User: The target is an anti-sigma factor antagonist from Mesoaciditogaceae: MEIRKNGNDSLAILKGELDAYQSIDFKKRMIEEAINATNKRILVDMTNLSYIDSAGLGALVSLLKRANEGSKEIRFFGMRNNVKKIFELTKLNMIFKIFDTYEEASA

The starting binder is this nanobody: QVQLQESGGGLVQPGGSLRLSCAASGSTIRDNVLGWYRQAPGKQREPVAISYFLGLTAYAEPVKGRFTISRDNAQNKVYLQMNSLKPEDTAVYYCWLFDLGRGEESWGQGTQVTVSS

This is the structural model for those sequences.
Amino acid sequence: MEIRKNGNDSLAILKGELDAYQSIDFKKRMIEEAINATNKRILVDMTNLSYIDSAGLGALVSLLKRANEGSKEIRFFGMRNNVKKIFELTKLNMIFKIFDTYEEASA
Amino acid sequence: QVQLQESGGGLVQPGGSLRLSCAASGSTIRDNVLGWYRQAPGKQREPVAISYFLGLTAYAEPVKGRFTISRDNAQNKVYLQMNSLKPEDTAVYYCWLFDLGRGEESWGQGTQVTVSS
């Protein structure tokens, strides 16, 4: 995972898998480097995320809750079809701000 | 196997209140997504209120401010408090659970809510 800063945005770039092992580091880094940053908006690039399980979903929900508590906007983009389907089946798409592209998420 | 049983439906006047209850067995609700859907005559079944883990919730726009979803993890139950009921709320209400570990959804049999003077 790489985190970049630009203006009011923190851009987190995910790769590979978000499972129980990866979720520990993901949450810690997102809190320290994005939630606690001065930037008001967090963009999460999921273009290269190939797999997510229930622990990974829990990590994203925890991140959403922490962003809301810190009055930060968080947006997600680039979900592959397998990940997007999981969000639709679980109805997590009702509480996450999900976009197809970086351009849409950053507008 | 997951089983969901609804109760609390009935006939109520406009402006009245009802509380729906759903008892789950075969899965714990604590780590799963649960909620209520409804289906009015001649319409498709639609989400009404969803309870996620960590206390997050979502509501359909027509029910925001009037309906409240809650859960009791110790009793393995989910509730829908329905206030300020309108004739448009008349529907069969279904309890719904998505078991994240199994990747499967489950439905109750439904309970009728009728809002009429």

Where do they meet?

Model: On a largely nonpolar patch of target helices, including Val61, Leu89, Thr90, Leu92, Met94 and Ile95, plus the loop residue Lys91. The binder uses CDR2 and CDR3. Numbering is sequential along each chain, not an antibody scheme, and residues are the binder's unless assigned to the target. Every structure here, and every gain, loss or tie, is computed rather than measured.

User: What's the binding outcome of Thr28→Ser?

Model: No meaningful shift is predicted. Neither side chain keeps contact with the target from this CDR1 position. Framework Pro47 picks up the target's Met94, without evident benefit, and the starting design remains the running best.

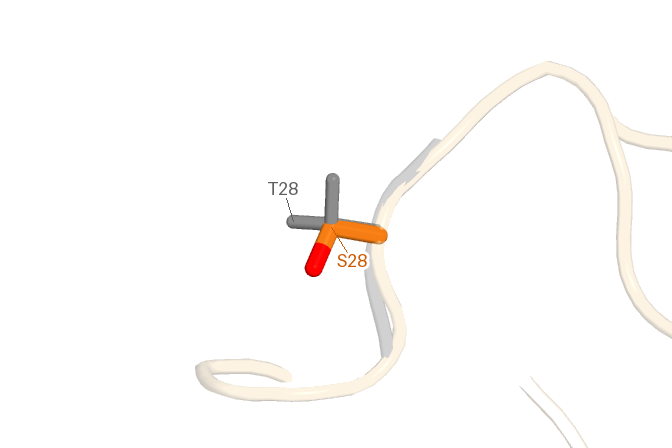
Thr28→Ser, with no target residue near enough to draw; close-ups show old side chains gray, new ones orange and target residues blue. Each close-up shows one of several predicted models, with close polar atoms joined by dashes; a bond that most other predictions lack is treated as absent in the text.

User: Would Trp96→Tyr/Phe98→Arg help or hurt the interaction?

Model: Hurt, badly, in the prediction. In CDR3, Trp96 rests against the target's Thr90 and Lys91, and Phe98 against its Leu89 and Thr90. The mutant has no reliable docking arrangement. A smaller ring or a charge on nonpolar surface could each be responsible.

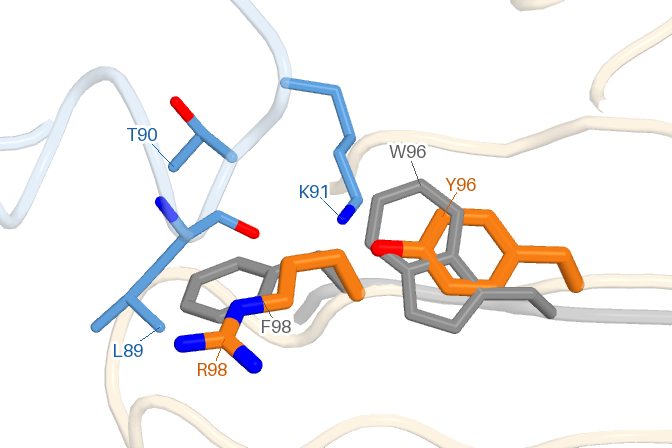
Trp96→Tyr/Phe98→Arg beside target Leu89, Thr90 and Lys91.

User: After Leu54→Trp, does the binder bind more or less avidly?

Model: Far less avidly, the modelling suggests. Leu54 in CDR2 lies against the target's Val61 and Ser62, and its backbone hydrogen-bonds to the target's Lys65. The mutant cannot be placed with confidence, perhaps because an indole is too bulky so close to the helix.

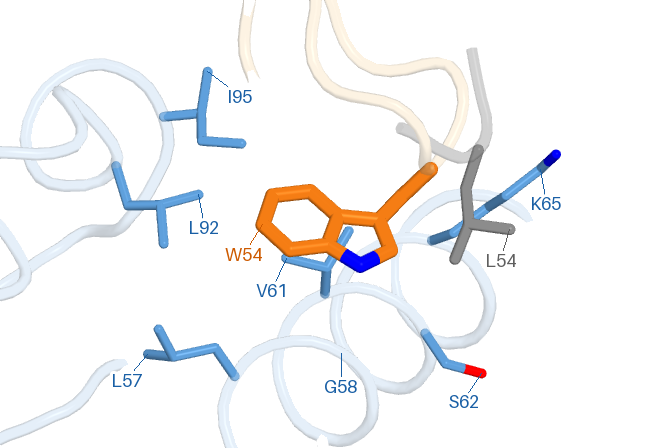
Leu54→Trp laid onto the earlier design's pose, near target Val61, Ser62 and Lys65.

User: Should Tyr52→Asp/Leu100→Arg be considered a gain-of-binding mutant?

Model: No, it is predicted to lose binding heavily. Tyr52 in CDR2 packs against the target's Lys91, Leu92 and Ile95 and hydrogen-bonds to that lysine's backbone. Leu100 in CDR3 only grazes the target's Ser54, Leu57 and Thr90. No convincing complex forms. Losing the ring seems the likelier cause, though the substitutions aren't separated.

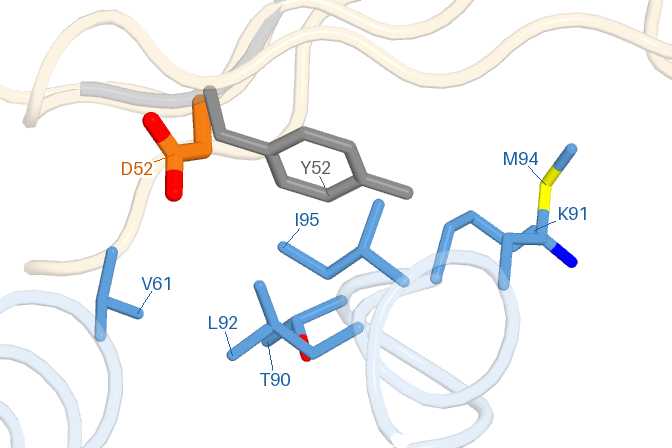
Tyr52→Asp near target Lys91, Leu92 and Ile95.

User: How would binding shift if the binder took on Ala58→Val?

Model: It is expected to weaken sharply. Ala58 in CDR2 touches the target's Met94, and with valine the docking becomes uncertain. There may be room for only a methyl group.

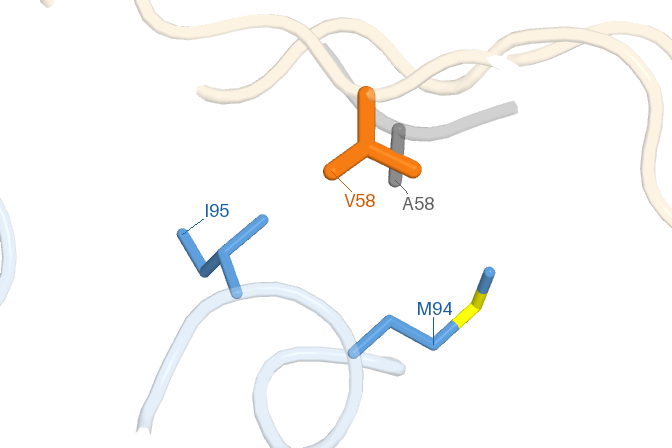
Ala58→Val near target Met94 and Ile95.

User: What's the outcome of Val33→Ile?

Model: A predicted improvement. Val33 in CDR1 just brushes the target's Thr90, whereas isoleucine settles against its Thr90 and Leu92. The extra carbon plausibly fills a gap. Pro47 also meets the target's Met94, but that happened in the neutral Thr28→Ser mutant too. This becomes the running best.

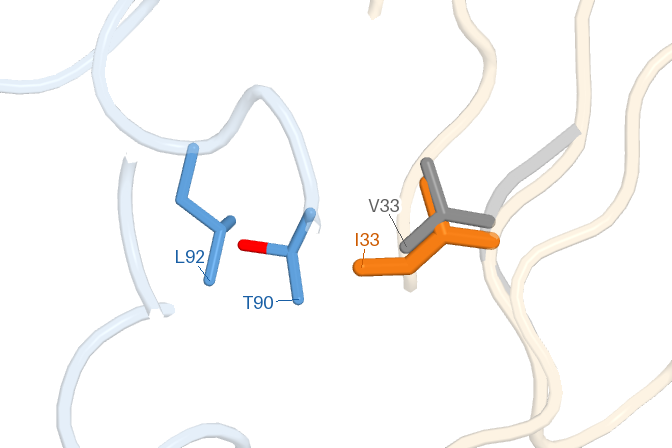
Val33→Ile beside target Thr90 and Leu92.

User: Would Thr57→Pro help or hurt?

Model: Hurt considerably, by the computation. Either residue at this CDR2 position only skims the target's Ile95. Tyr52 gains hydrogen bonds to the target's backbone at Thr90 and Leu92, and Leu100 reaches its Ser54, but Leu54 loses the target's Val61. Proline may distort CDR2; the contacts alone don't explain so large a drop.

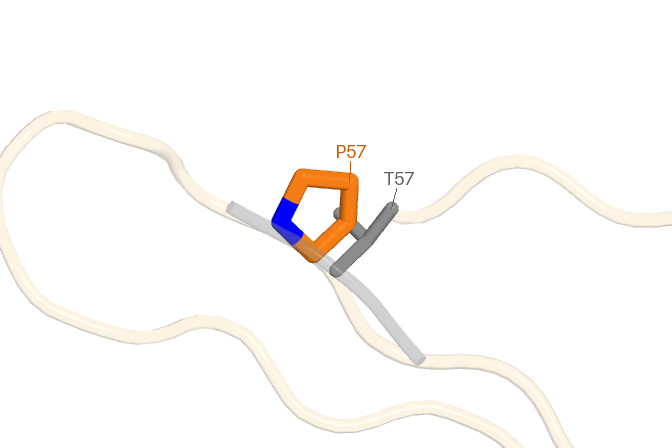
Thr57→Pro, with no target residue near enough to draw.

User: After Gly101→Glu, is binding more or less avid?

Model: Apparently neither; predicted binding looks unchanged. Neither residue at this CDR3 position engages the target steadily, so the charge probably faces solvent. The running best keeps glycine.

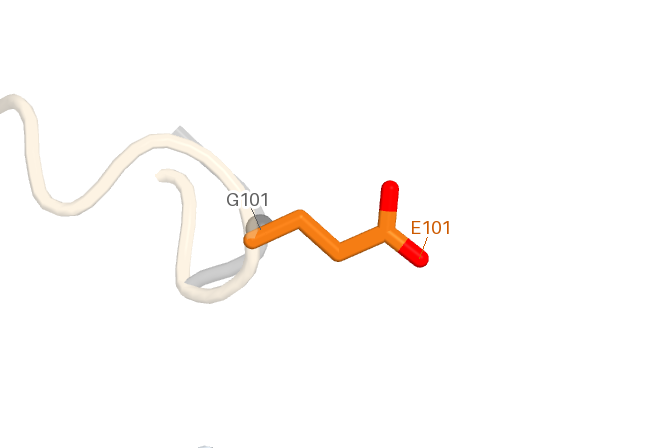
Gly101→Glu, with no target residue close enough to show.

User: Is Tyr52→Ile a gain-of-binding mutant?

Model: No, it loses much of its predicted binding. Isoleucine keeps the target's Leu92 and Ile95 and adds its Val61, but gives up both the packing and the hydrogen bond at its Lys91. Ile50 and Ala58 gain contacts, while Leu56 loses the target's Ile95. Nonpolar bulk alone seems a poor replacement for tyrosine.

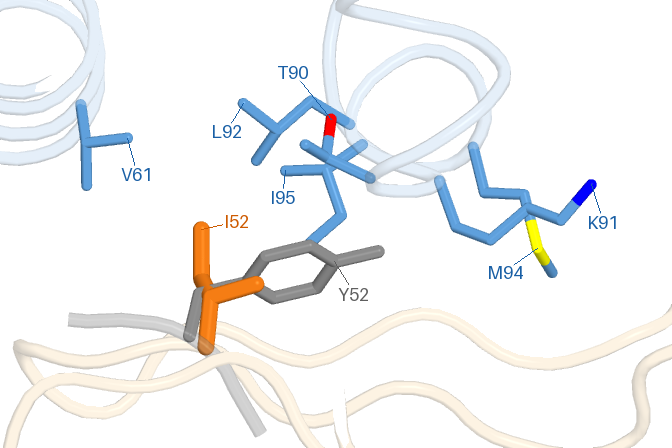
Tyr52→Ile among target Val61, Lys91, Leu92 and Ile95.

User: How would binding shift with Ile33→Phe/Phe98→Ile?

Model: The prediction is a steep decline. Ile33 contacts the target's Thr90 and Leu92, and Phe98 its Leu89 and Thr90, but exchanging them leaves no trustworthy pose. Overall composition is unchanged, so shape at one or both positions presumably matters.

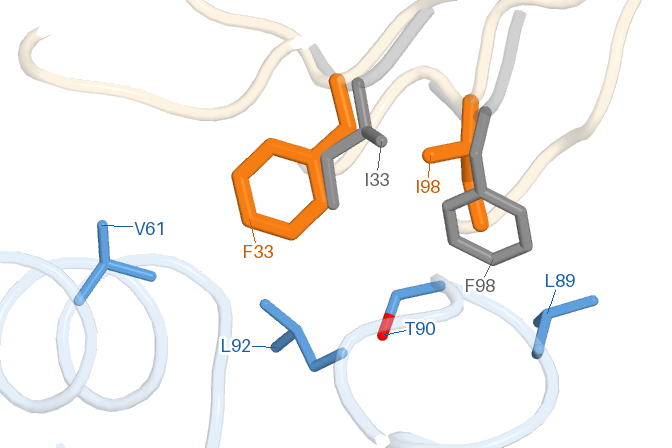
Ile33→Phe/Phe98→Ile near target Leu89, Thr90 and Leu92.

User: What's the binding outcome of Leu56→Tyr?

Model: A large predicted reduction. Leu56 in CDR2 sits against the target's Val61, Leu64 and Ile95. Tyrosine retains these, adds the target's Lys65, and hydrogen-bonds to its Asn68 and the backbone of its Leu64 and Lys65. The contacts don't explain the loss, and a richer set of them evidently needn't mean a better design.

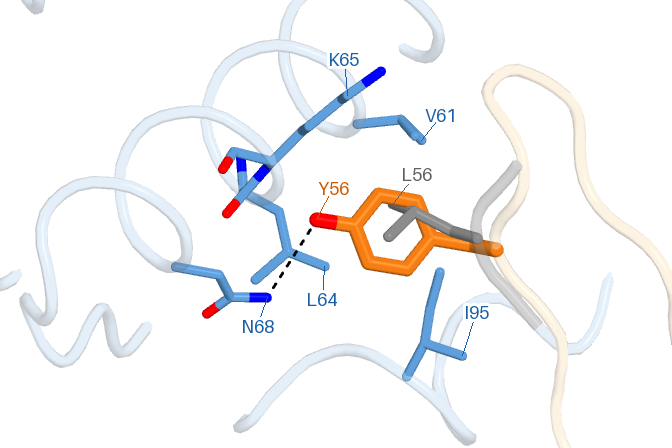
Leu56→Tyr near target Val61, Leu64, Lys65, Asn68 and Ile95.

User: Would Tyr52→Lys help or hurt?

Model: It is predicted to hurt severely. Tyrosine's hold on the target's Lys91, Leu92 and Ile95 gives way to an uncertain pose. A flexible, charged chain probably cannot reproduce the ring's packing and backbone hydrogen bond.

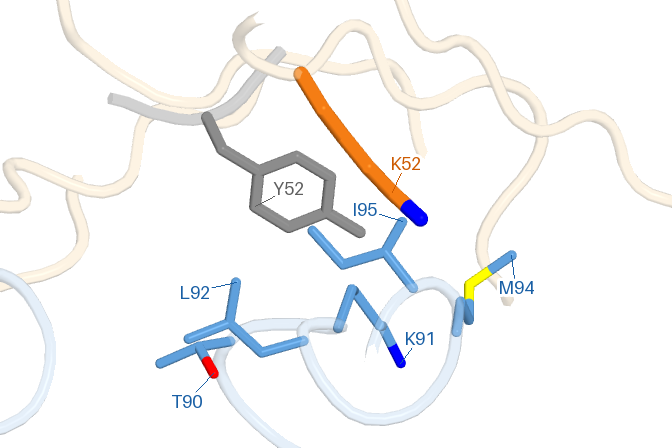
Tyr52→Lys near target Lys91, Leu92 and Ile95.

User: After Trp96→Leu/Leu100→Met, does it bind more or less avidly?

Model: Much less avidly, as modelled. Trp96 covers the target's Thr90 and Lys91, while Leu100 is peripheral, and the mutant finds no dependable placement. Both mutants lacking Trp96 fare poorly, which suggests its broad ring matters, but each carries a second substitution.

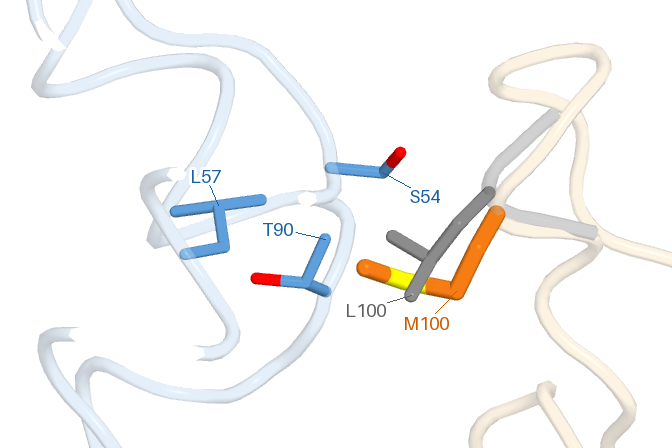
Leu100→Met near target Ser54, Leu57 and Thr90.

User: Should Asp31→Gly/Gly103→Met be considered gain-of-binding?

Model: Yes, it gains predicted binding. Position 31 in CDR1 has no lasting target contact before or after. In CDR3, Gly103 has none either, but methionine reaches the target's Ile86. That nonpolar contact is a plausible reason, although Gly31 could contribute indirectly. Both substitutions join Ile33 in the running best.

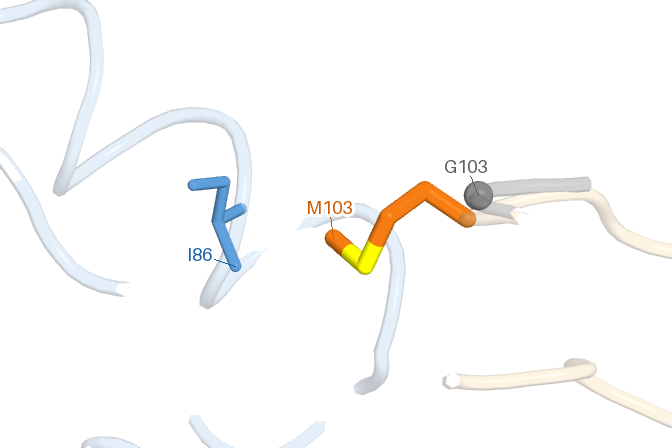
Gly103→Met beside target Ile86.

User: How would binding shift if it took on Ile33→Ala?

Model: It would likely weaken greatly, the models say. Ile33 touches the target's Thr90, and alanine makes no stable contact. Ile50 gains the target's Lys91 and Leu56 its Leu64, without compensating. As with valine, a side chain shorter than isoleucine seems to leave space unfilled.

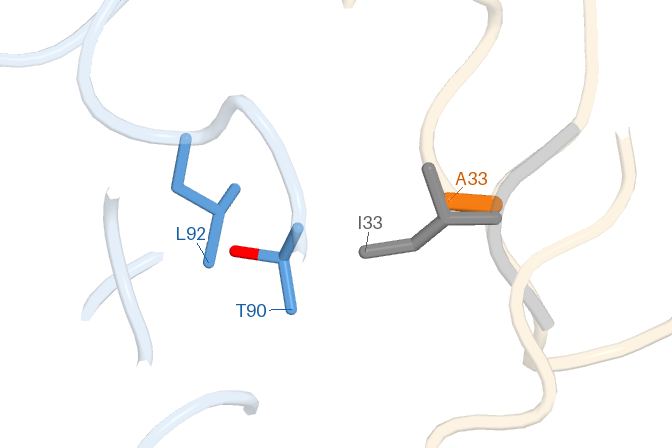
Ile33→Ala near target Thr90 and Leu92.

User: What's the outcome of Leu56→Val?

Model: A predicted reduction. Position 56 trades the target's Ile95 for its Val61, which Leu54 then loses, while Leu100 picks up the target's Ser54. With both valine and tyrosine doing worse, leucine's size and shape appear to suit this spot.

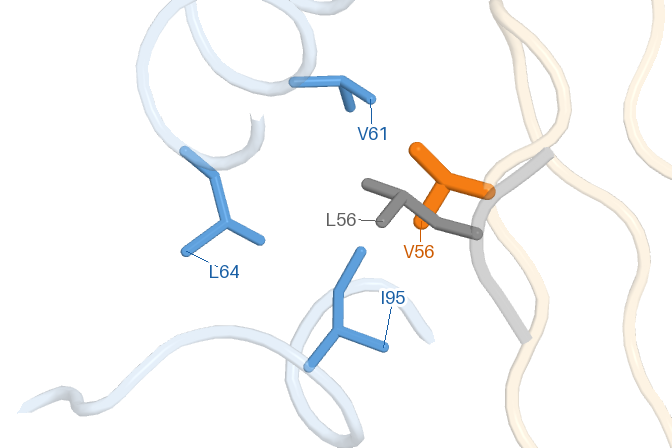
Leu56→Val near target Val61, Leu64 and Ile95.

User: Would Tyr52→Gln help or hurt?

Model: Hurt a great deal, according to the prediction. Glutamine contacts the target's Val61 and Ile95 but loses its Lys91 and Leu92, along with the backbone hydrogen bond. New packing by Ile50, Leu56 and Ala58 doesn't make up for that. Tyrosine probably works by combining a ring with a well-placed hydroxyl.

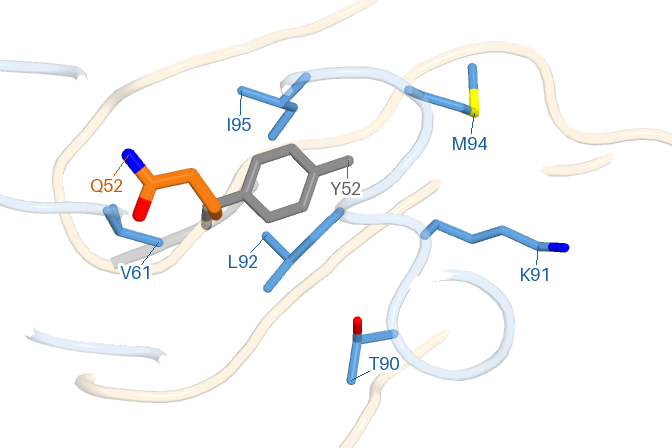
Tyr52→Gln among target Val61, Lys91, Leu92 and Ile95.

User: After Phe53→Pro, is binding more or less avid?

Model: More avid, the modelling indicates. Phe53 in CDR2 lies on the target's Gly58 and Val61, while proline scarcely reaches that valine. The gains come elsewhere: Leu54 packs against the target's Lys65, Leu56 against its Leu64, and Met103 against its Leu57. Proline may shape the loop, or removing the ring may let its neighbours sit closer. This becomes the running best.

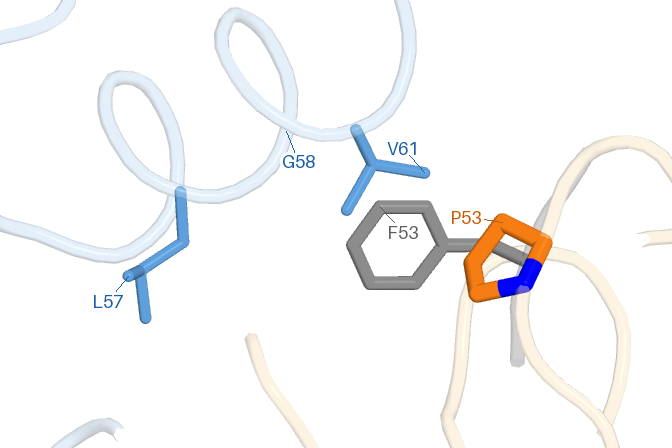
Phe53→Pro near target Leu57, Gly58 and Val61.

User: Which design is best overall?

Model: The one carrying Asp31→Gly/Val33→Ile/Phe53→Pro/Gly103→Met, which has a confidently modelled interface and is predicted to be far better than the start: QVQLQESGGGLVQPGGSLRLSCAASGSTIRGNILGWYRQAPGKQREPVAISYPLGLTAYAEPVKGRFTISRDNAQNKVYLQMNSLKPEDTAVYYCWLFDLGRMEESWGQGTQVTVSS

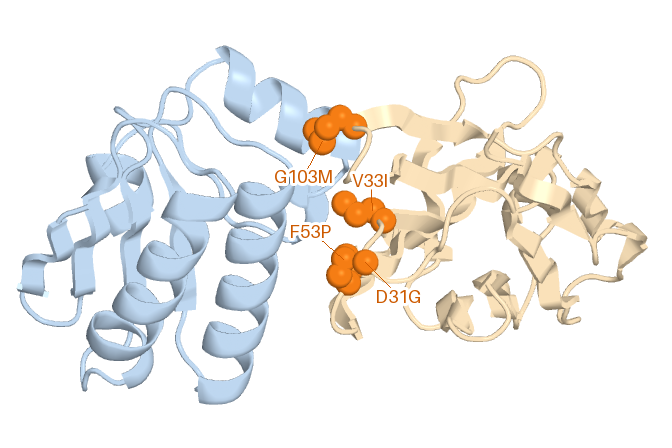
The final complex, with the target pale blue, the binder pale orange and side chains that differ from the start as orange spheres.

User: So what does this target want from a binder?

Model: The predictions favor closely fitted, mostly nonpolar side chains. At the centre, they favor Tyr52 against the target's Lys91, Leu92 and Ile95, hydrogen-bonded to the lysine's backbone, and Ile33 against its Thr90 and Leu92. Aromatic Trp96 and Phe98 also cover the target's Thr90, though they are only tested in paired substitutions.

Leucines at 54 and 56 suit the target's Val61-to-Lys65 helix and Ile95, with proline at 53 beside them. Small Ala58 and framework Pro47 meet the target's Met94, Tyr37 meets its Lys91, and Met103 extends the interface to its Leu57 and Ile86.

The predictions argue against replacing Tyr52, shortening Ile33 or Leu56, enlarging residues 54, 56 or 58, and putting proline at 57. The substitutions at 28 and 101, away from the target, make little predicted difference.